A protein surface that sets strands beside helices poses a mixed problem of recognition. Nonpolar side chains lie among acids, bases and backbone amides, and a partner must cover the former while replacing the water it strips from the rest. The target here, a bacterial DUF503 domain-containing protein, presents such a surface to an antibody Fv. All structures and binding outcomes below are in silico predictions from a model of the interface, not measurements.

Target sequence: MRVNCSGNPGVKNKKRKIENRMLLGICTINLYFPDSHSLKDKRSIIKSIKLRIRNNFNVSVSEINNYDLWKNTTLGIACIGNEKRYLNGVLNEVIKFIENQNKLQVINFKTTIL

Starting Fv: VH: QVQLQESGPGLVKPSETLSLTCTVSGFSISGYFLHWVRQAPGKGLEWLGVILDAENTYYNTPFTSRLTISVDTSKNQFSLKLSSVTAADTAVYYCARAKSTYLDHWGQGTLVTVSS VL: EIVLTQSPDFQSVTPKEKVTITCRASQSDELPIHWYQQKPDQSPKLLIKHTTELMSGIPSRFSGSGSGTDFTLTINSLEAEDAATYYCQQRDGFLMTFGQGTKLEIK

Antibody residues are marked HC (heavy chain) or LC (light chain), and unmarked residues belong to the target. Numbering is sequential along each chain. Each variant is made from the template, the best design so far, which changes only when a variant improves on it.

## Variant 1: LC P32L and LC H50D

LC Pro32 and LC His50 both rest against Phe109, and the histidine also hydrogen-bonds to Glu99. For binding to the target, the paired mutations are predicted to be detrimental. Both new side chains still meet Phe109, but the hydrogen bond is gone and LC Asp50 lies close to Glu99. Repulsion between the carboxylates is a likely cause, although the leucine may share the blame.

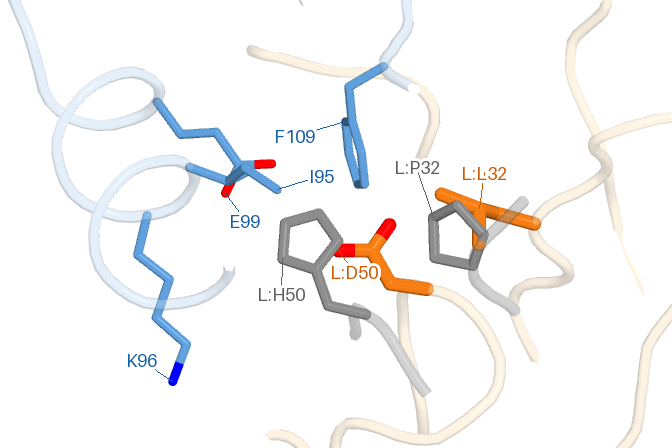
LC H50D and LC P32L beside Ile95, Lys96, Glu99 and Phe109, with old side chains gray, new ones orange and target residues blue. Dashes in these pictures mark polar contacts in a single prediction; only those that persist from model to model count as bonds in the text.

## Variant 2: HC Y32T

HC Tyr32, in CDR-H1, only grazes Gln105. Following its mutation, the modelled complex is less stable. Threonine makes no steady contact, and neighbouring HC Phe33 loses its backbone hydrogen bond to Gln105 and its packing against Val106 and Ile107. The tyrosine probably serves by holding the loop in shape.

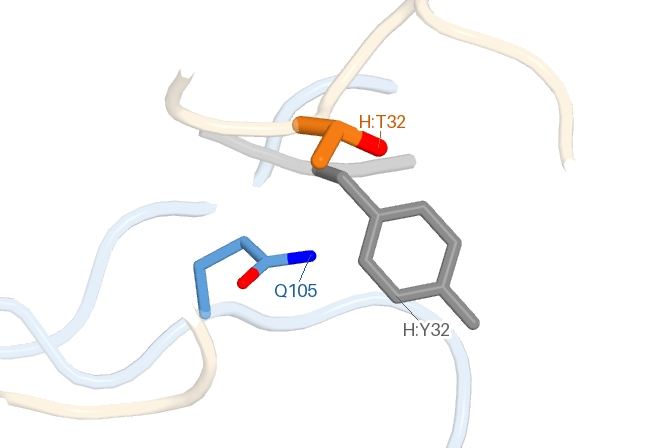
HC Y32T beside target Gln105.

## Variant 3: HC G31R and LC E53D

HC Gly31 hydrogen-bonds through its backbone to Gln105, while LC Glu53, in CDR-L2, forms a salt bridge with Lys96. The model indicates improved binding for this pair, and both mutations enter the template. Each new residue keeps its predecessor's interaction, while HC Phe33 loses its backbone bond to Gln105. These contacts do not explain the gain, and neither mutation can be credited alone.

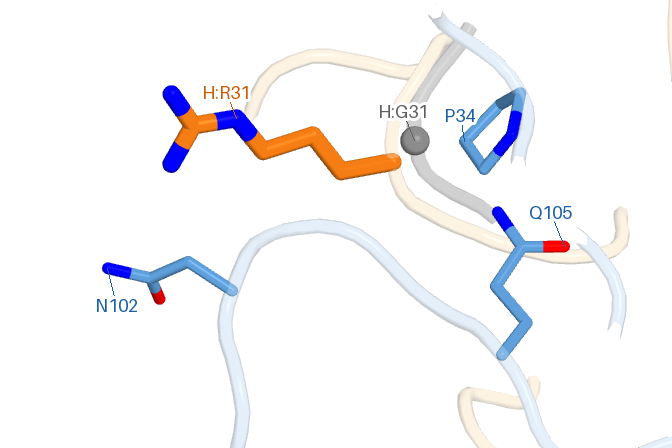
HC G31R with target Pro34, Asn102 and Gln105.

## Variant 4: HC L52P and LC E30N

HC Leu52, in CDR-H2, lies against target Tyr32, and LC Glu30, in CDR-L1, skims the stretch from Phe109 to Thr112. For predicted binding, the combination is about neutral, so the template stands. Proline keeps the tyrosine contact, and asparagine merely brushes Thr111. CDR-H2 gains interactions, including a salt bridge from HC Asp53 to Lys71, while HC Lys99 loses hydrogen bonds to the target backbone. Gains and losses may cancel.

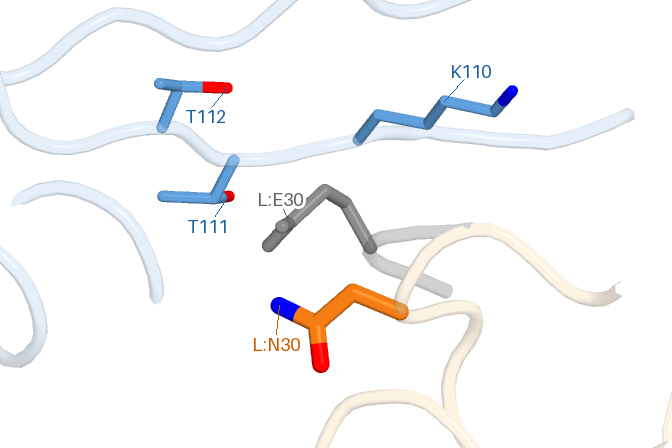
LC E30N with target Lys110, Thr111 and Thr112.

## Variant 5: HC L52P and LC D29T

The same replacement of HC Leu52, against target Tyr32, now accompanies mutation of LC Asp29, which lightly touches Lys110. Following these changes, the complex is computed to be less stable. Proline again meets the tyrosine, but threonine has no lasting contact, and HC Phe33 leaves Val106 and Ile107. Since the proline is tolerated in variant 4, suspicion falls on the loss of an acid near Lys110, though that change is not tested alone.

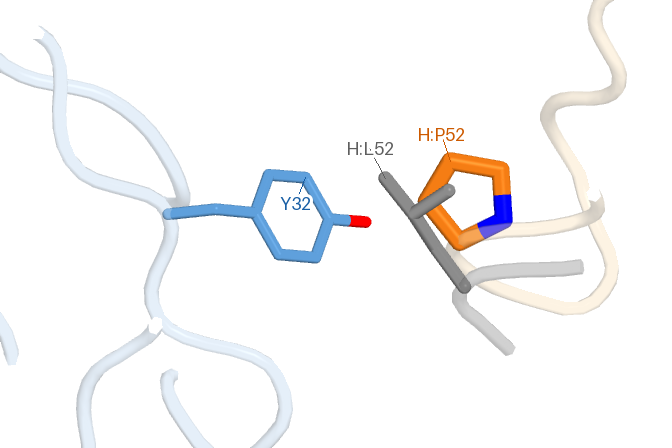
HC L52P beside target Tyr32.

## Variant 6: HC S30P and HC F33L

Within CDR-H1, HC Ser30 sits at the margin of Pro34 and Gln105, whereas HC Phe33 spans target Tyr32, Gln105, Val106 and Ile107. The model reports impaired binding for the pair. Proline grazes Pro34 and Asp35, leucine retains only Gln105, and HC Lys99 loses its hydrogen bonds to the target backbone, including the main-chain link to Val106. Together the mutations may disturb the seating of CDR-H3, but their separate effects are unresolved.

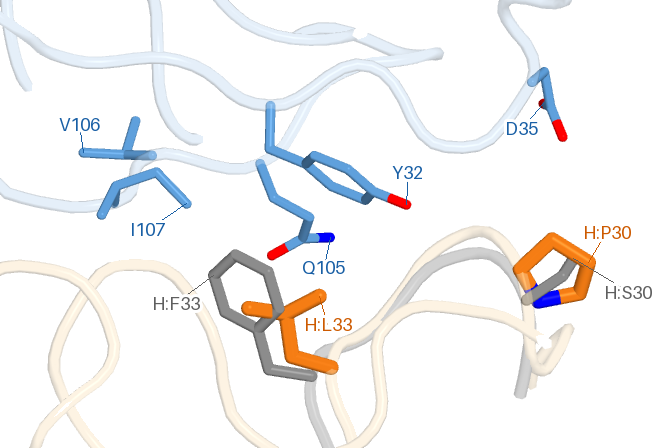
HC F33L and HC S30P with target Tyr32, Asp35, Gln105, Val106 and Ile107.

## Variant 7: HC S30Y

Here HC Ser30, in faint contact with Pro34 and Gln105, changes alone. For binding to the target, tyrosine is expected to be roughly neutral, and it is not retained. The ring settles against Pro34 and Asp35, but packing at this peripheral position apparently adds little.

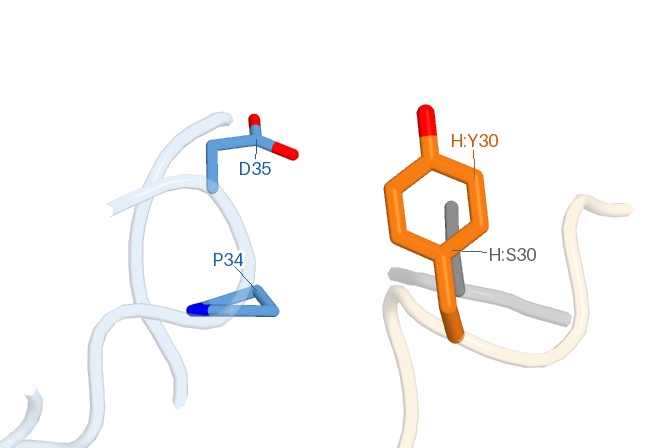
HC S30Y beside target Pro34 and Asp35.

## Variant 8: LC F94H

LC Phe94, in CDR-L3, makes a nonpolar contact with Ile107. Following its replacement, the predicted complex is more stable, and histidine joins the template. The new ring only brushes Asn108, but packing appears elsewhere: HC Leu52 with Ile107, HC Asp53 with target Tyr32, and HC Thr101 with Phe109. The smaller, more polar residue probably lets the Fv settle so that the heavy chain fits more closely.

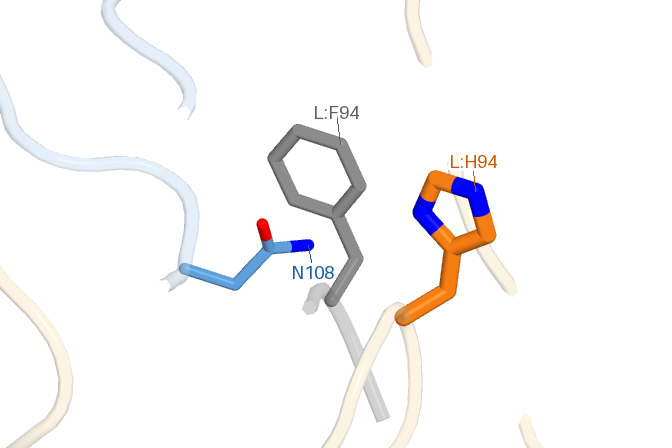
LC F94H near target Asn108, with the old binder superimposed on the new pose.

## Variant 9: HC S100Y and LC L31W

HC Ser100, in CDR-H3, sits against Glu99 and hydrogen-bonds to it, while LC Leu31 contacts Phe109. The model gives severely impaired binding for the two aromatic replacements. It cannot place the Fv reliably, so no new contacts can be assigned. Crowding at one or both positions is plausible.

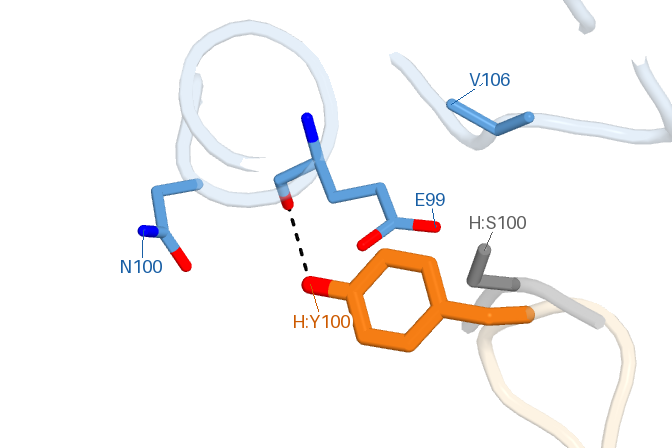
HC S100Y with target Glu99, Asn100 and Val106.

## Variant 10: HC R31N

In the current template, HC Arg31 forms a salt bridge with Asp35 as well as its backbone bond to Gln105. For modelled binding, asparagine is detrimental. The backbone bond survives, but the ion pair disappears, along with the heavy-chain packing gained in variant 8. A long cationic side chain thus seems to help secure this pose.

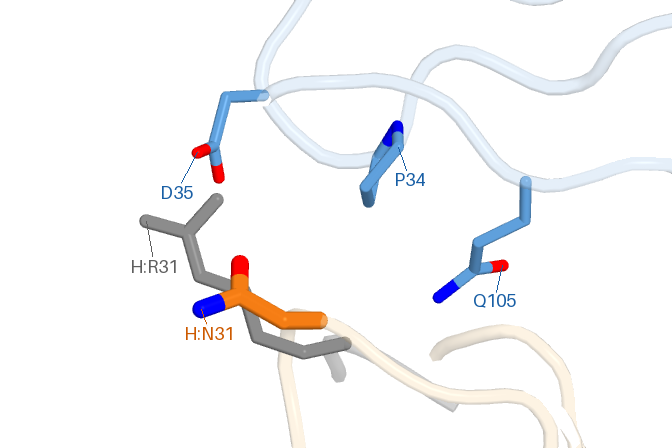
HC R31N with target Pro34, Asp35 and Gln105.

## Variant 11: HC N56D and LC E30R

HC Asn56, in CDR-H2, has no steady partner. LC Glu30 by now pairs with Lys84, hydrogen-bonds to Asn88 and lies against Thr111. Following the two mutations, the computed complex is less stable. Aspartate scarcely reaches target Tyr32, arginine engages Thr112 instead of the helix, and the packing gained in variant 8 is again lost. Charge reversal near Lys84 is the likelier cause, though it is not isolated.

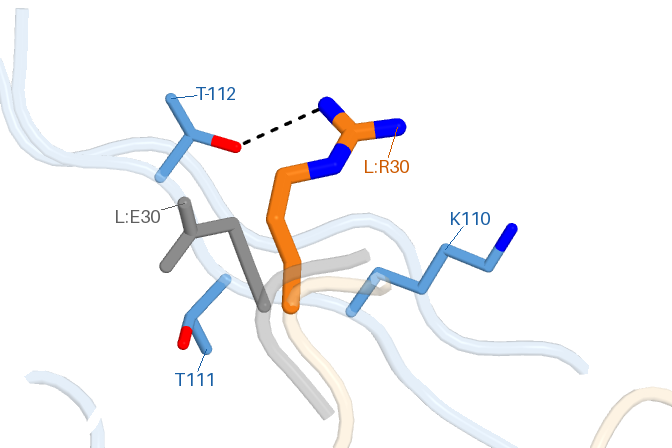
LC E30R with target Lys110, Thr111 and Thr112, the old binder overlaid on the new pose.

## Variant 12: LC D53A

LC Asp53 supplies the carboxylate that pairs with Lys96. The model predicts greatly impaired binding with alanine. The methyl group hardly touches the lysine, and other contacts lapse, including the bond from LC Glu30 to Asn88. The size of the loss suggests that this salt bridge helps position the whole Fv.

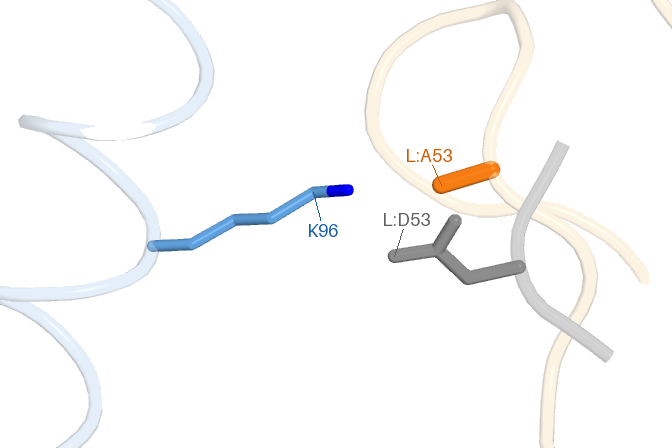
LC D53A beside target Lys96.

## Variant 13: HC T101F

HC Thr101, in CDR-H3, rests against Phe109. For binding to the target, phenylalanine is predicted to be strongly detrimental. It reaches Glu99 and Val106 as well as Phe109, but HC Phe33 parts from target Tyr32 and Val106, and HC Leu52 from Ile107. The ring probably acts as a wedge, gaining contact at its neighbours' expense.

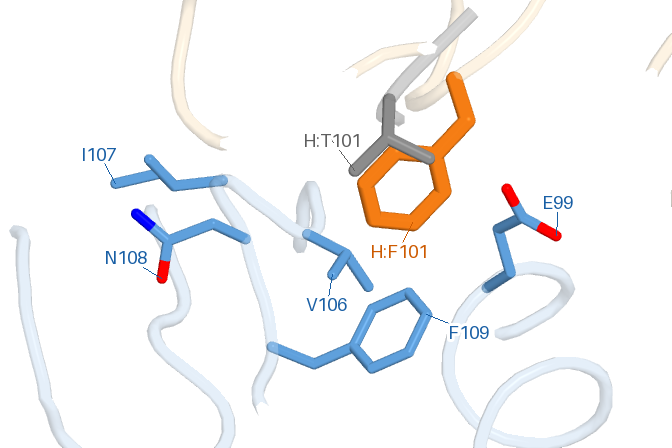
HC T101F with target Glu99 and the stretch from Val106 to Phe109.

## Variant 14: HC L52M and HC K99T

HC Leu52 contacts Ile107. HC Lys99 lies against Gln105, hydrogen-bonds to the backbones of Glu99 and Gln101, and pairs its main chain with that of Val106. Following both mutations, the modelled complex is about equally stable, and the template is unchanged. Methionine preserves the Ile107 contact, while threonine keeps Gln105 and the main-chain bond. The lysine's side-chain hydrogen bonds appear dispensable, unless methionine compensates for them.

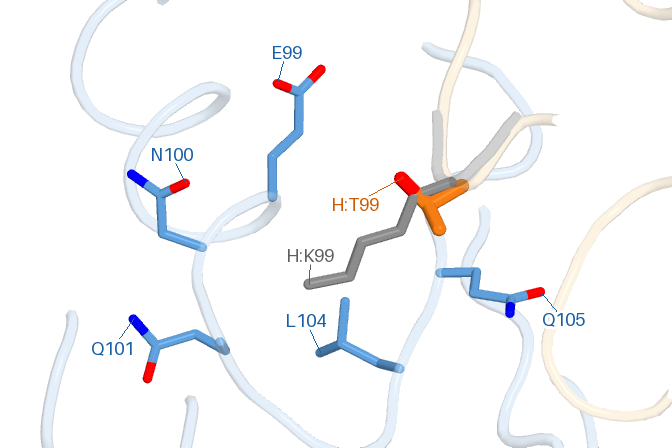
HC K99T with target Glu99, Asn100, Gln101, Leu104 and Gln105.

## Variant 15: HC F33L and LC L31Q

HC Phe33 covers target Tyr32, Gln105, Val106 and Ile107, and LC Leu31 touches Phe109. The model returns improved binding, and both mutations are kept. Leucine again contacts only Gln105, while glutamine keeps the packing against Phe109 and adds a hydrogen bond to its backbone. New bonds also join the HC Ser30 backbone to Gln105 and HC Asn56 to Asn72. These polar gains may outweigh the lost packing. Unlike in variant 6, the main-chain link to Val106 survives, so the leucine cannot be judged apart from its companion mutation.

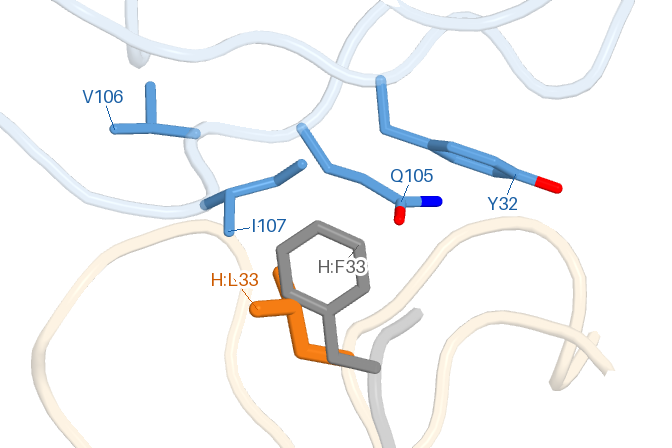
HC F33L with target Tyr32, Gln105, Val106 and Ile107.

## The resulting interface

Variant 15 is the best design overall, with a confidently modelled interface and far better predicted binding than the starting Fv. It carries HC G31R, HC F33L, LC L31Q, LC E53D and LC F94H.

Final Fv: VH: QVQLQESGPGLVKPSETLSLTCTVSGFSISRYLLHWVRQAPGKGLEWLGVILDAENTYYNTPFTSRLTISVDTSKNQFSLKLSSVTAADTAVYYCARAKSTYLDHWGQGTLVTVSS VL: EIVLTQSPDFQSVTPKEKVTITCRASQSDEQPIHWYQQKPDQSPKLLIKHTTDLMSGIPSRFSGSGSGTDFTLTINSLEAEDAATYYCQQRDGHLMTFGQGTKLEIK

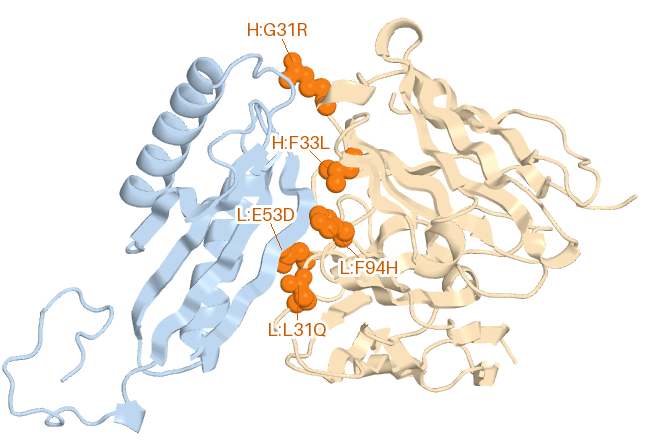
The whole final complex, with the target pale blue, the binder pale orange and side chains that differ from the start as orange spheres.

The predictions favor a binder that answers this target's charges locally. The clearest preference is for an acid at LC 53 opposite Lys96, followed by arginine at HC 31 opposite Asp35. Paired mutations also support an acid at LC 30 near Lys84, and hydrogen-bonding partners for Glu99 in histidine at LC 50 and a small serine at HC 100.

Along the strand from Gln105 to Phe109, they favor backbone hydrogen bonding and side chains of modest size. HC 99 pairs its main chain with Val106 as either lysine or threonine, glutamine at LC 31 reaches the Phe109 backbone, and leucine or methionine at HC 52 covers Ile107. Compact threonine suits HC 101, histidine is preferred to phenylalanine at LC 94, and tyrosine at HC 32 seems to support its loop. The changes to avoid are removing the partner of Lys96, placing like charges near Glu99 or Lys84, and adding aromatic bulk at HC 101 or, less certainly, at HC 100 and LC 31.